A surface that mixes positive charges, polar groups and exposed aromatic rings poses a chemical problem: a binder has to cover the greasy parts without leaving the polar ones stranded. Here that surface belongs to a LytTR family DNA-binding domain-containing protein from Nibrella, and its partner is a 90-residue helical minibinder.

The target sequence: MKVVDNKAYILWKGKRREIPLSQIIQVTSMGQYCKFHLEDGEQIITTANLRKAHSFLPVFWRIHWTRLVNPQHIRTWVRRSGLLVLSNGEKCQIADGRLPAFREQHRLWKPNPNTYLRA

The starting binder: DEIKQIKKHIKNEKKMIKILEKAAKKAKKKPMTKKELKKFLKKELGKDEELIEDMLDPFDDEIITAKQMKKALKTMKEELKEMEELLKEQ

This is the structural model for those sequences.
């Protein structure tokens, strides 16, 4: 797996996939693998675990030990509960111990206006 | 070849589950610090620093209870089931 020019290049079962980062809503853990969740509902499995996937996707935010989110796909952050609602309507919880880092990342982040409300 | 890799990762996940179950039994008597858990994991896994870091990822607190370890184990077992289903689809 590599990331160049806002595209992820993923090799799985001998087939190379070229995926714009804007199409990736989130990445979830699957043991020593992880799953890329795309806007169209497709899930792509990679042989990298979540920590390694995050090293290639530093612009994504690790809100839980099982979950990386693309900040472009965060539709709502409910500050009181730490609840996120993603662009596909999925709800996920920021782990309590990761809230300080999330708060700082959110404070500094400036969304691209053309992709912010893509849902 | 991919079937072989999936089987290897399933075996490793089962090993990680067994090691964390041992840690949970010890933490029942007294919760562990993250440093103590890391030392325990180094003893069980040796020089595999990446795997040790992966096993510490569930734990954000300095003091880690048996309850927290059991919660992580539940998730790891669910992920193991997903990997086993992937193997069946091959």

Every structure and effect below comes from a structural model, so each is a plausible prediction that no experiment has checked.

## Valine at 83

What does M83V do in the binder's fourth helix? It is predicted to be harmful. Met83 rests against the target's Met30, which the shorter valine hardly reaches, and the binder's Leu86 also loses touch with the target's Trp12. Reach seems to matter here.

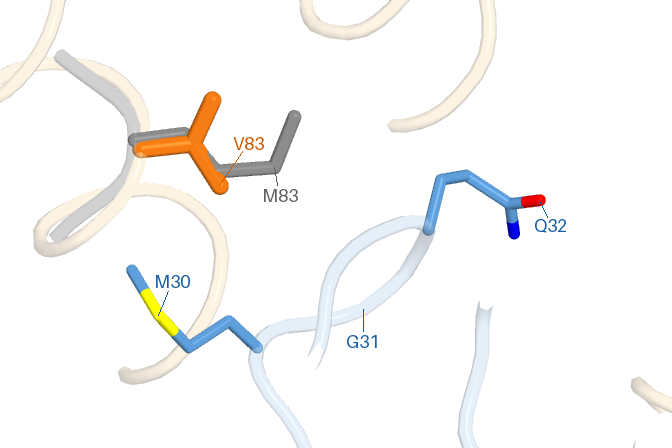
M83V beside the target's Met30, Gly31 and Gln32, with the old side chain gray, the new one orange and target residues blue. Dashes in these pictures mark polar contacts in a single prediction; the description keeps to bonds found in a majority of the models.

## Greasier side chains

How does I6L/E13Y/E50M/D60V fare? The variant is far less likely to bind, by the model, which finds no reliable placement for it. It removes the acids behind salt bridges from binder Glu50 to target Arg51 and from binder Asp60 to target Arg98. That is a plausible cost, though the two first-helix swaps may contribute.

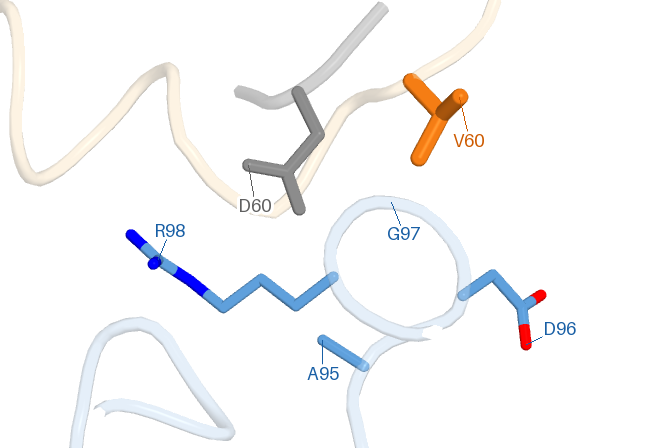
D60V with target residues Ala95, Asp96, Gly97 and Arg98.

## An amide at 82

What happens when E82Q takes a charge off the fourth helix? The swap is predicted to be helpful, and this variant becomes the current lead. Glutamine still lies against the target's Met30, and trades the salt bridge with its Lys35 for a hydrogen bond. A neutral group may sit more comfortably beside methionine. Elsewhere, the target's Tyr33 gains a hydrogen bond from binder His9 and loses contact with binder Ile6.

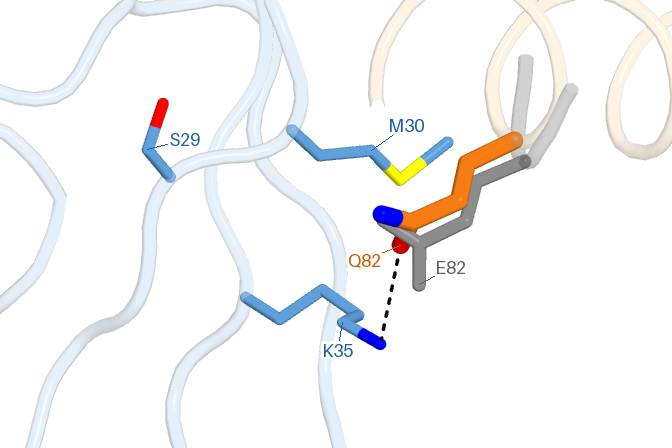
E82Q next to the target's Ser29, Met30 and Lys35.

## The proline in the third helix

What comes of P58A? The model predicts harm, so the swap is set aside. Alanine usually suits a helix, and it touches the target's Trp65 as proline does. Farther off, binder His9 loses its hydrogen bond to target Tyr33 while other contacts form, leaving no clear explanation.

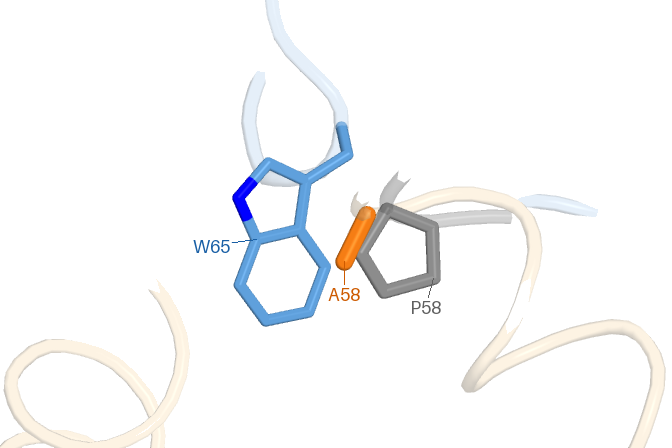
P58A beside the target's Trp65.

## Leucine at 83

How does M83L compare with the current lead? It is less likely to bind, by the model. Leucine keeps methionine's contacts with the target's Met30 and Tyr33 but not Gly31. Tyr33 also regains binder Ile6 and loses its hydrogen bond with binder His9, so the cost may lie in how these neighbors fit together.

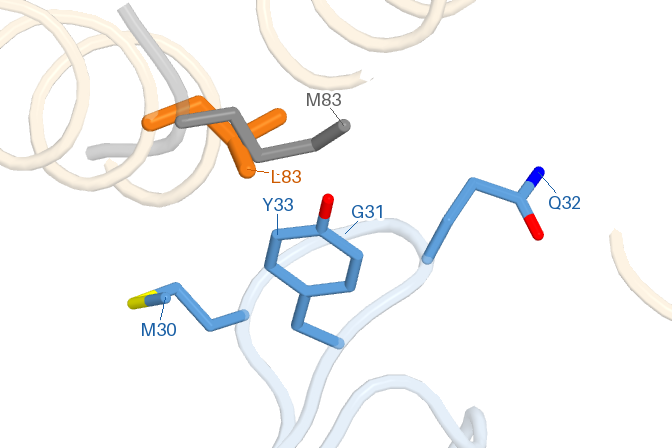
M83L among target residues Met30, Gly31, Gln32 and Tyr33.

## Changes around the interface

What about H9W/P58A/D60E/A72L? This combination is predicted to be very harmful, and the model cannot place it with confidence. Tryptophan may crowd the spot where binder His9 meets the target's Gln32 and Tyr33. But the variant also lengthens the acid facing target Arg98 and alters two residues near target Trp65, so the cause stays open.

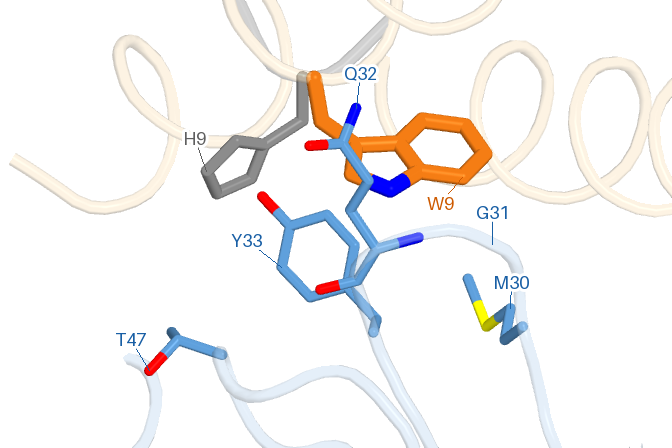
H9W laid onto the earlier design's pose, with the target's Met30, Gln32, Tyr33 and Thr47.

## Glutamates to glutamines

Where does E13Q/E53Q/P58A/E79Q leave the design? It is more likely to bind, by the model, and takes over as the current lead. Binder Gln79 keeps the hydrogen bond to target Ser29 while giving up Gly31, Gln53 now leans on target Arg51, and Gln13 stays peripheral. Binder Asn12 and Glu50 gain hydrogen bonds to the target's Gln32 and Asn49, respectively.

Shedding charges that have no salt-bridge partner may help, though no single swap can take the credit. P58A, unfavorable alone, is carried forward too.

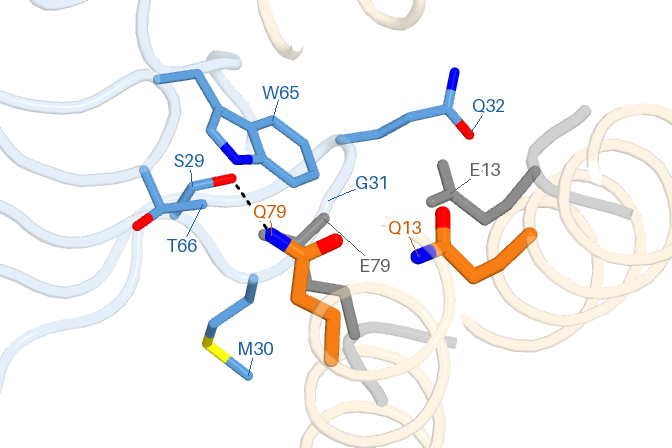
E79Q and E13Q with the target's Ser29, Met30, Gly31, Gln32, Trp65 and Thr66.

## Lysine at 5

Does Q5K make a difference in the first helix? It is predicted to be harmless but no help, and the current lead stands. Glutamine and lysine both only graze the target's Tyr33, so the new charge probably has little to act on.

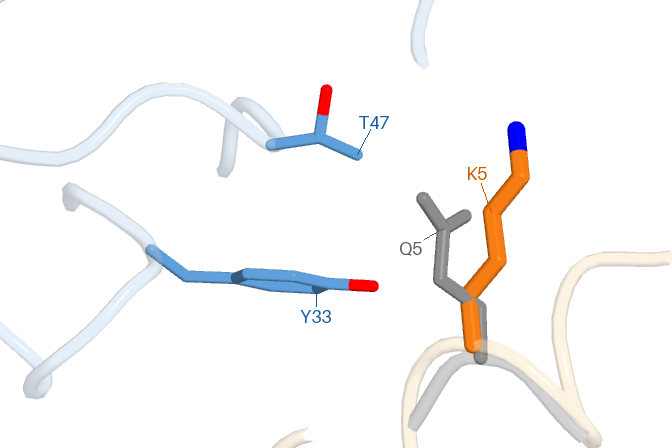
Q5K near the target's Tyr33 and Thr47.

## Positions 9 and 83 together

What does H9A/M83L bring? The pair is predicted to be helpful, and both swaps enter the current lead. Binder Ala9 gives up histidine's hydrogen bond to target Gln32 but stays against Tyr33, while binder Leu83 covers the target's Met30 and Tyr33. Binder Gln5 now lies against target Thr47, and binder Gln79 adds a hydrogen bond to the backbone of target Ser29.

Leucine was unfavorable earlier, with histidine at 9. A smaller residue there may let the helices settle around Tyr33, although H9A is never tested alone and other positions have changed since.

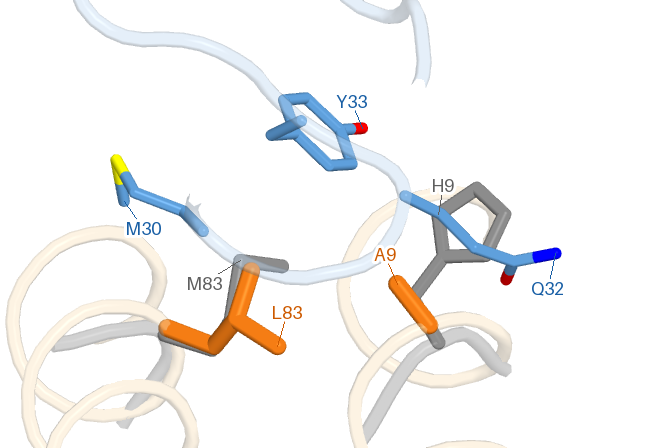
M83L and H9A around the target's Met30, Gln32 and Tyr33.

## Glycine and a charge reversal

How does the model judge A9G/E50K? It rates the variant less likely to bind. Glycine at binder position 9 scarcely meets target Tyr33 and tends to loosen a helix. In the third helix, Lys50 loses glutamate's hydrogen bond to target Asn49 and salt bridge to Arg51, and binder Asp54 loses its Arg51 bridge too. Charge repulsion is a likely contributor.

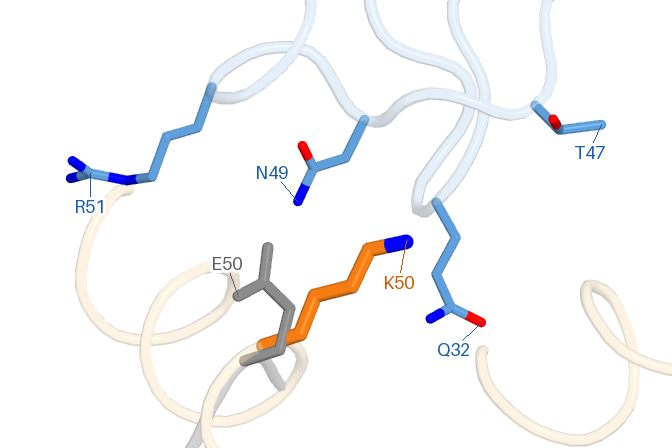
E50K with target residues Gln32, Thr47, Asn49 and Arg51.

## Tryptophan at 58

What if A58W offers the target's Trp65 another aromatic ring? The swap is predicted to be strongly harmful. The ring touches both Trp65 and neighboring Thr66, but binder Asp57 loses its backbone hydrogen bond to target Arg98, and binder Asp54 no longer nestles against target Asn49. The bulk probably pushes the third helix out of position.

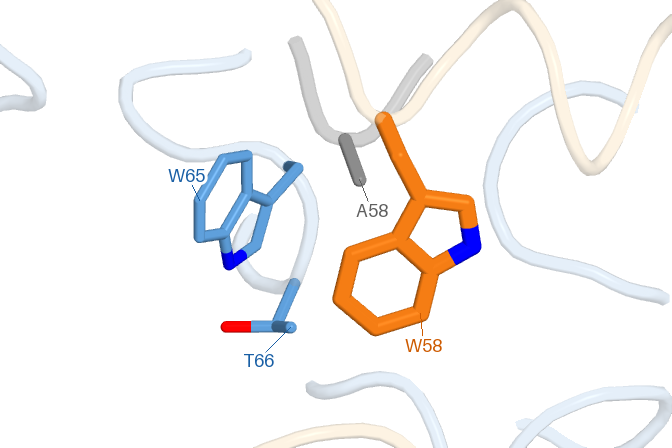
A58W beside the target's Trp65 and Thr66.

## Changes in the first and third helices

What follows from K8N/A9Q/Q13G/D57P? Binding becomes far less likely, by the model. Binder Pro57 keeps the backbone hydrogen bond to target Arg98 but cannot replace aspartate's salt bridges to Arg51 and Arg62. In the first helix, Gln9 reaches target Gln32, Asn12 loses it, and Asn8 and Gly13 make no lasting contact. Lost charge pairing and weakened helices could both be responsible.

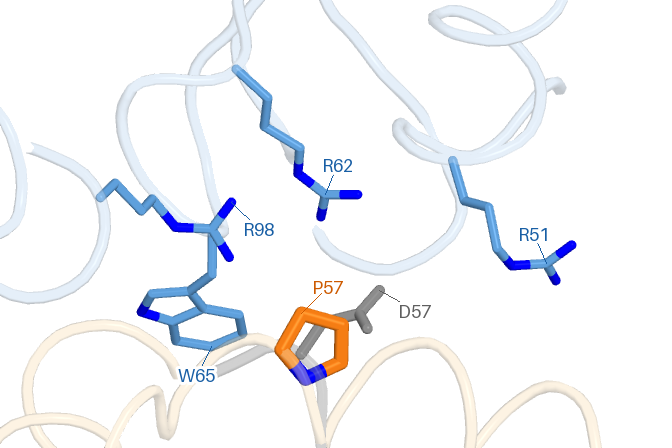
D57P with the target's Arg51, Arg62, Trp65 and Arg98.

## Histidine and aspartate

Does Q5H/Q82D shift the balance? The predicted effect is neutral, and the current lead stays. Binder His5 drops the hydrogen bond to target Thr47, while binder Asp82 keeps touching target Met30 but loses the bond to Lys35. Neither hydrogen bond looks essential, and an acid at 82 is tolerated in this setting.

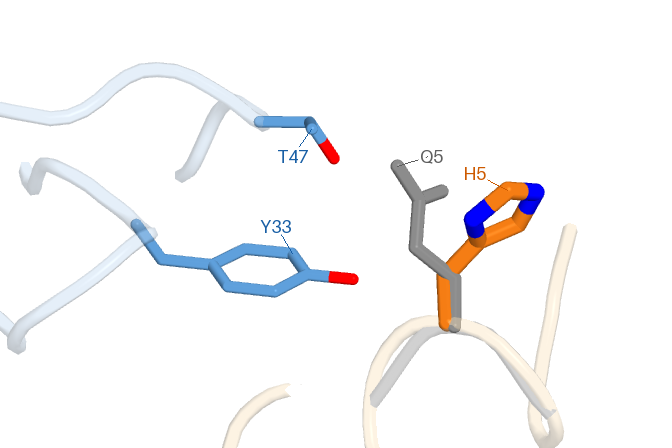
Q5H near the target's Tyr33 and Thr47.

## A pair of serines, with company

How does E2D/A9S/D54S/A72L turn out? The model predicts substantial harm. Binder Ser9 gains a hydrogen bond to target Gln32, Leu72 reaches target Trp65, and Asp2 remains marginal. Binder Ser54, however, loses aspartate's hold on the target's Asn49 and Arg51. That is the likeliest cause, though binder Gln79 also loosens from target Ser29.

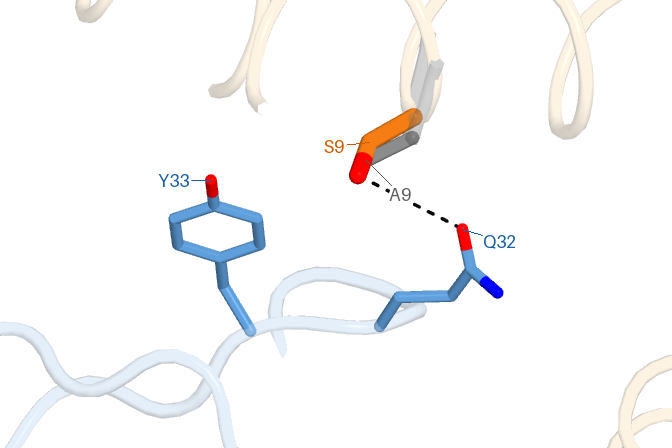
A9S beside the target's Gln32 and Tyr33.

## Aliphatic replacements

What is the effect of Q5L/D57A/D60L/L86V? This variant is less likely to bind, by the model. Binder Ala57 and Leu60 stay in touch with target Arg98, but their positions' salt bridges to Arg51, Arg62 and Arg98 are gone. Binder Val86 keeps only target Trp12, where leucine also covers Met30, Tyr33 and Ile45, and binder Leu5 loses target Thr47. Both charge pairing and greasy coverage probably suffer.

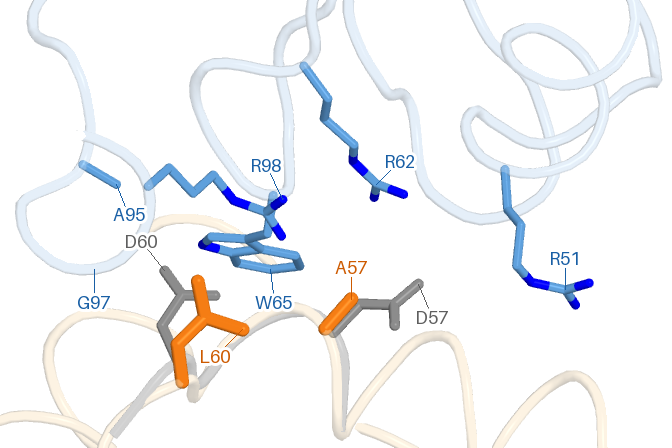
D57A and D60L with the target's Arg51, Arg62, Trp65, Ala95, Gly97 and Arg98.

## Arginine at 2, glycine at 79

And E2R/Q79G? The pair is predicted to be harmful. Binder position 2 only skims the target with either side chain. Glycine at 79 forfeits glutamine's hydrogen bonds to target Ser29 and most of its contact with Met30, and may soften the fourth helix, making it the stronger suspect.

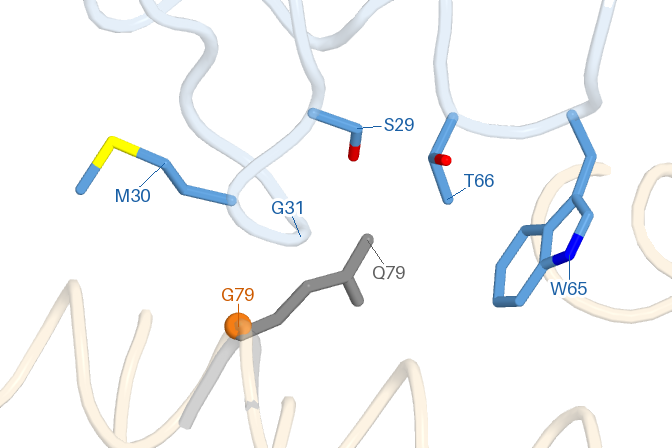
Q79G with the target's Ser29, Met30, Gly31, Trp65 and Thr66.

## Leucine at 75

What does T75L change in the fourth helix? It is predicted to be harmless, with no gain to carry forward. Leucine rests on the target's Trp65 as threonine does, while binder Gln79 loses its bond to the backbone of target Ser29. Extra grease here seems to add little.

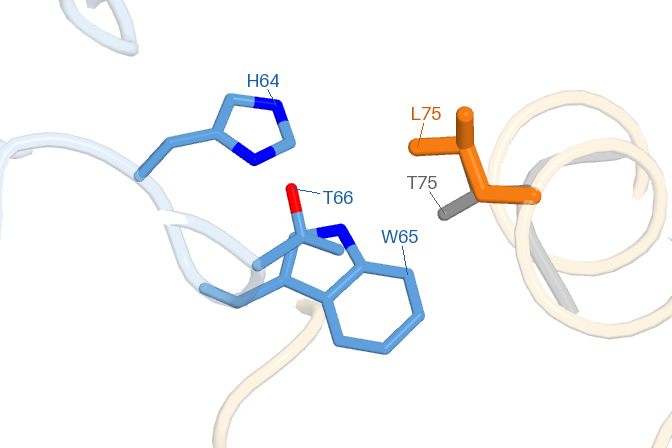
T75L beside the target's His64, Trp65 and Thr66.

## What this target wants

The best design is the H9A/M83L variant, which carries H9A/E13Q/E53Q/P58A/E79Q/E82Q/M83L relative to the start. It is far more likely to bind than the starting binder, by the model, and its interface is predicted with confidence.

Its sequence: DEIKQIKKAIKNQKKMIKILEKAAKKAKKKPMTKKELKKFLKKELGKDEELIQDMLDAFDDEIITAKQMKKALKTMKEQLKQLEELLKEQ

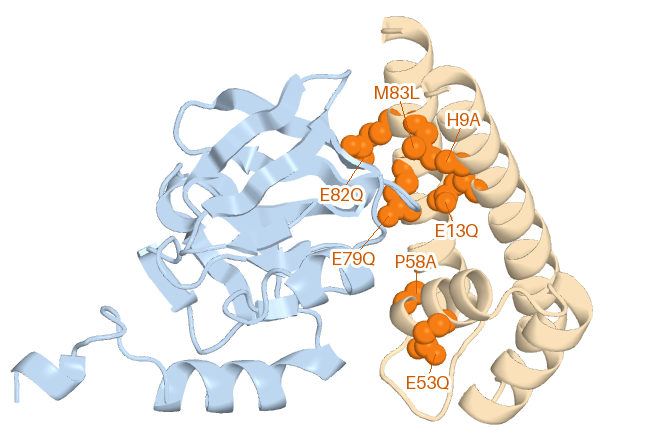
The final complex, with the target pale blue, the binder pale orange and side chains that differ from the start as orange spheres.

The predictions favor acids at binder positions 50, 54, 57 and 60, facing the target's Arg51, Arg62 and Arg98. Every variant that removes one fares worse, although each also carries other swaps. Glutamine suits binder position 79, at the target's Ser29, and 82, beside its Met30 and Lys35.

Around the target's Met30 and Tyr33, the model favors nonpolar side chains with enough reach at binder positions 83 and 86, alongside Ile6 and a small Ala9. Binder position 58 needs something compact against target Trp65, while 5 and 75 are more forgiving. The predictions argue against bulk at 58, valine at 83, glycine or new proline at helical contacts, and trading the arginine-facing acids for neutral or positive side chains.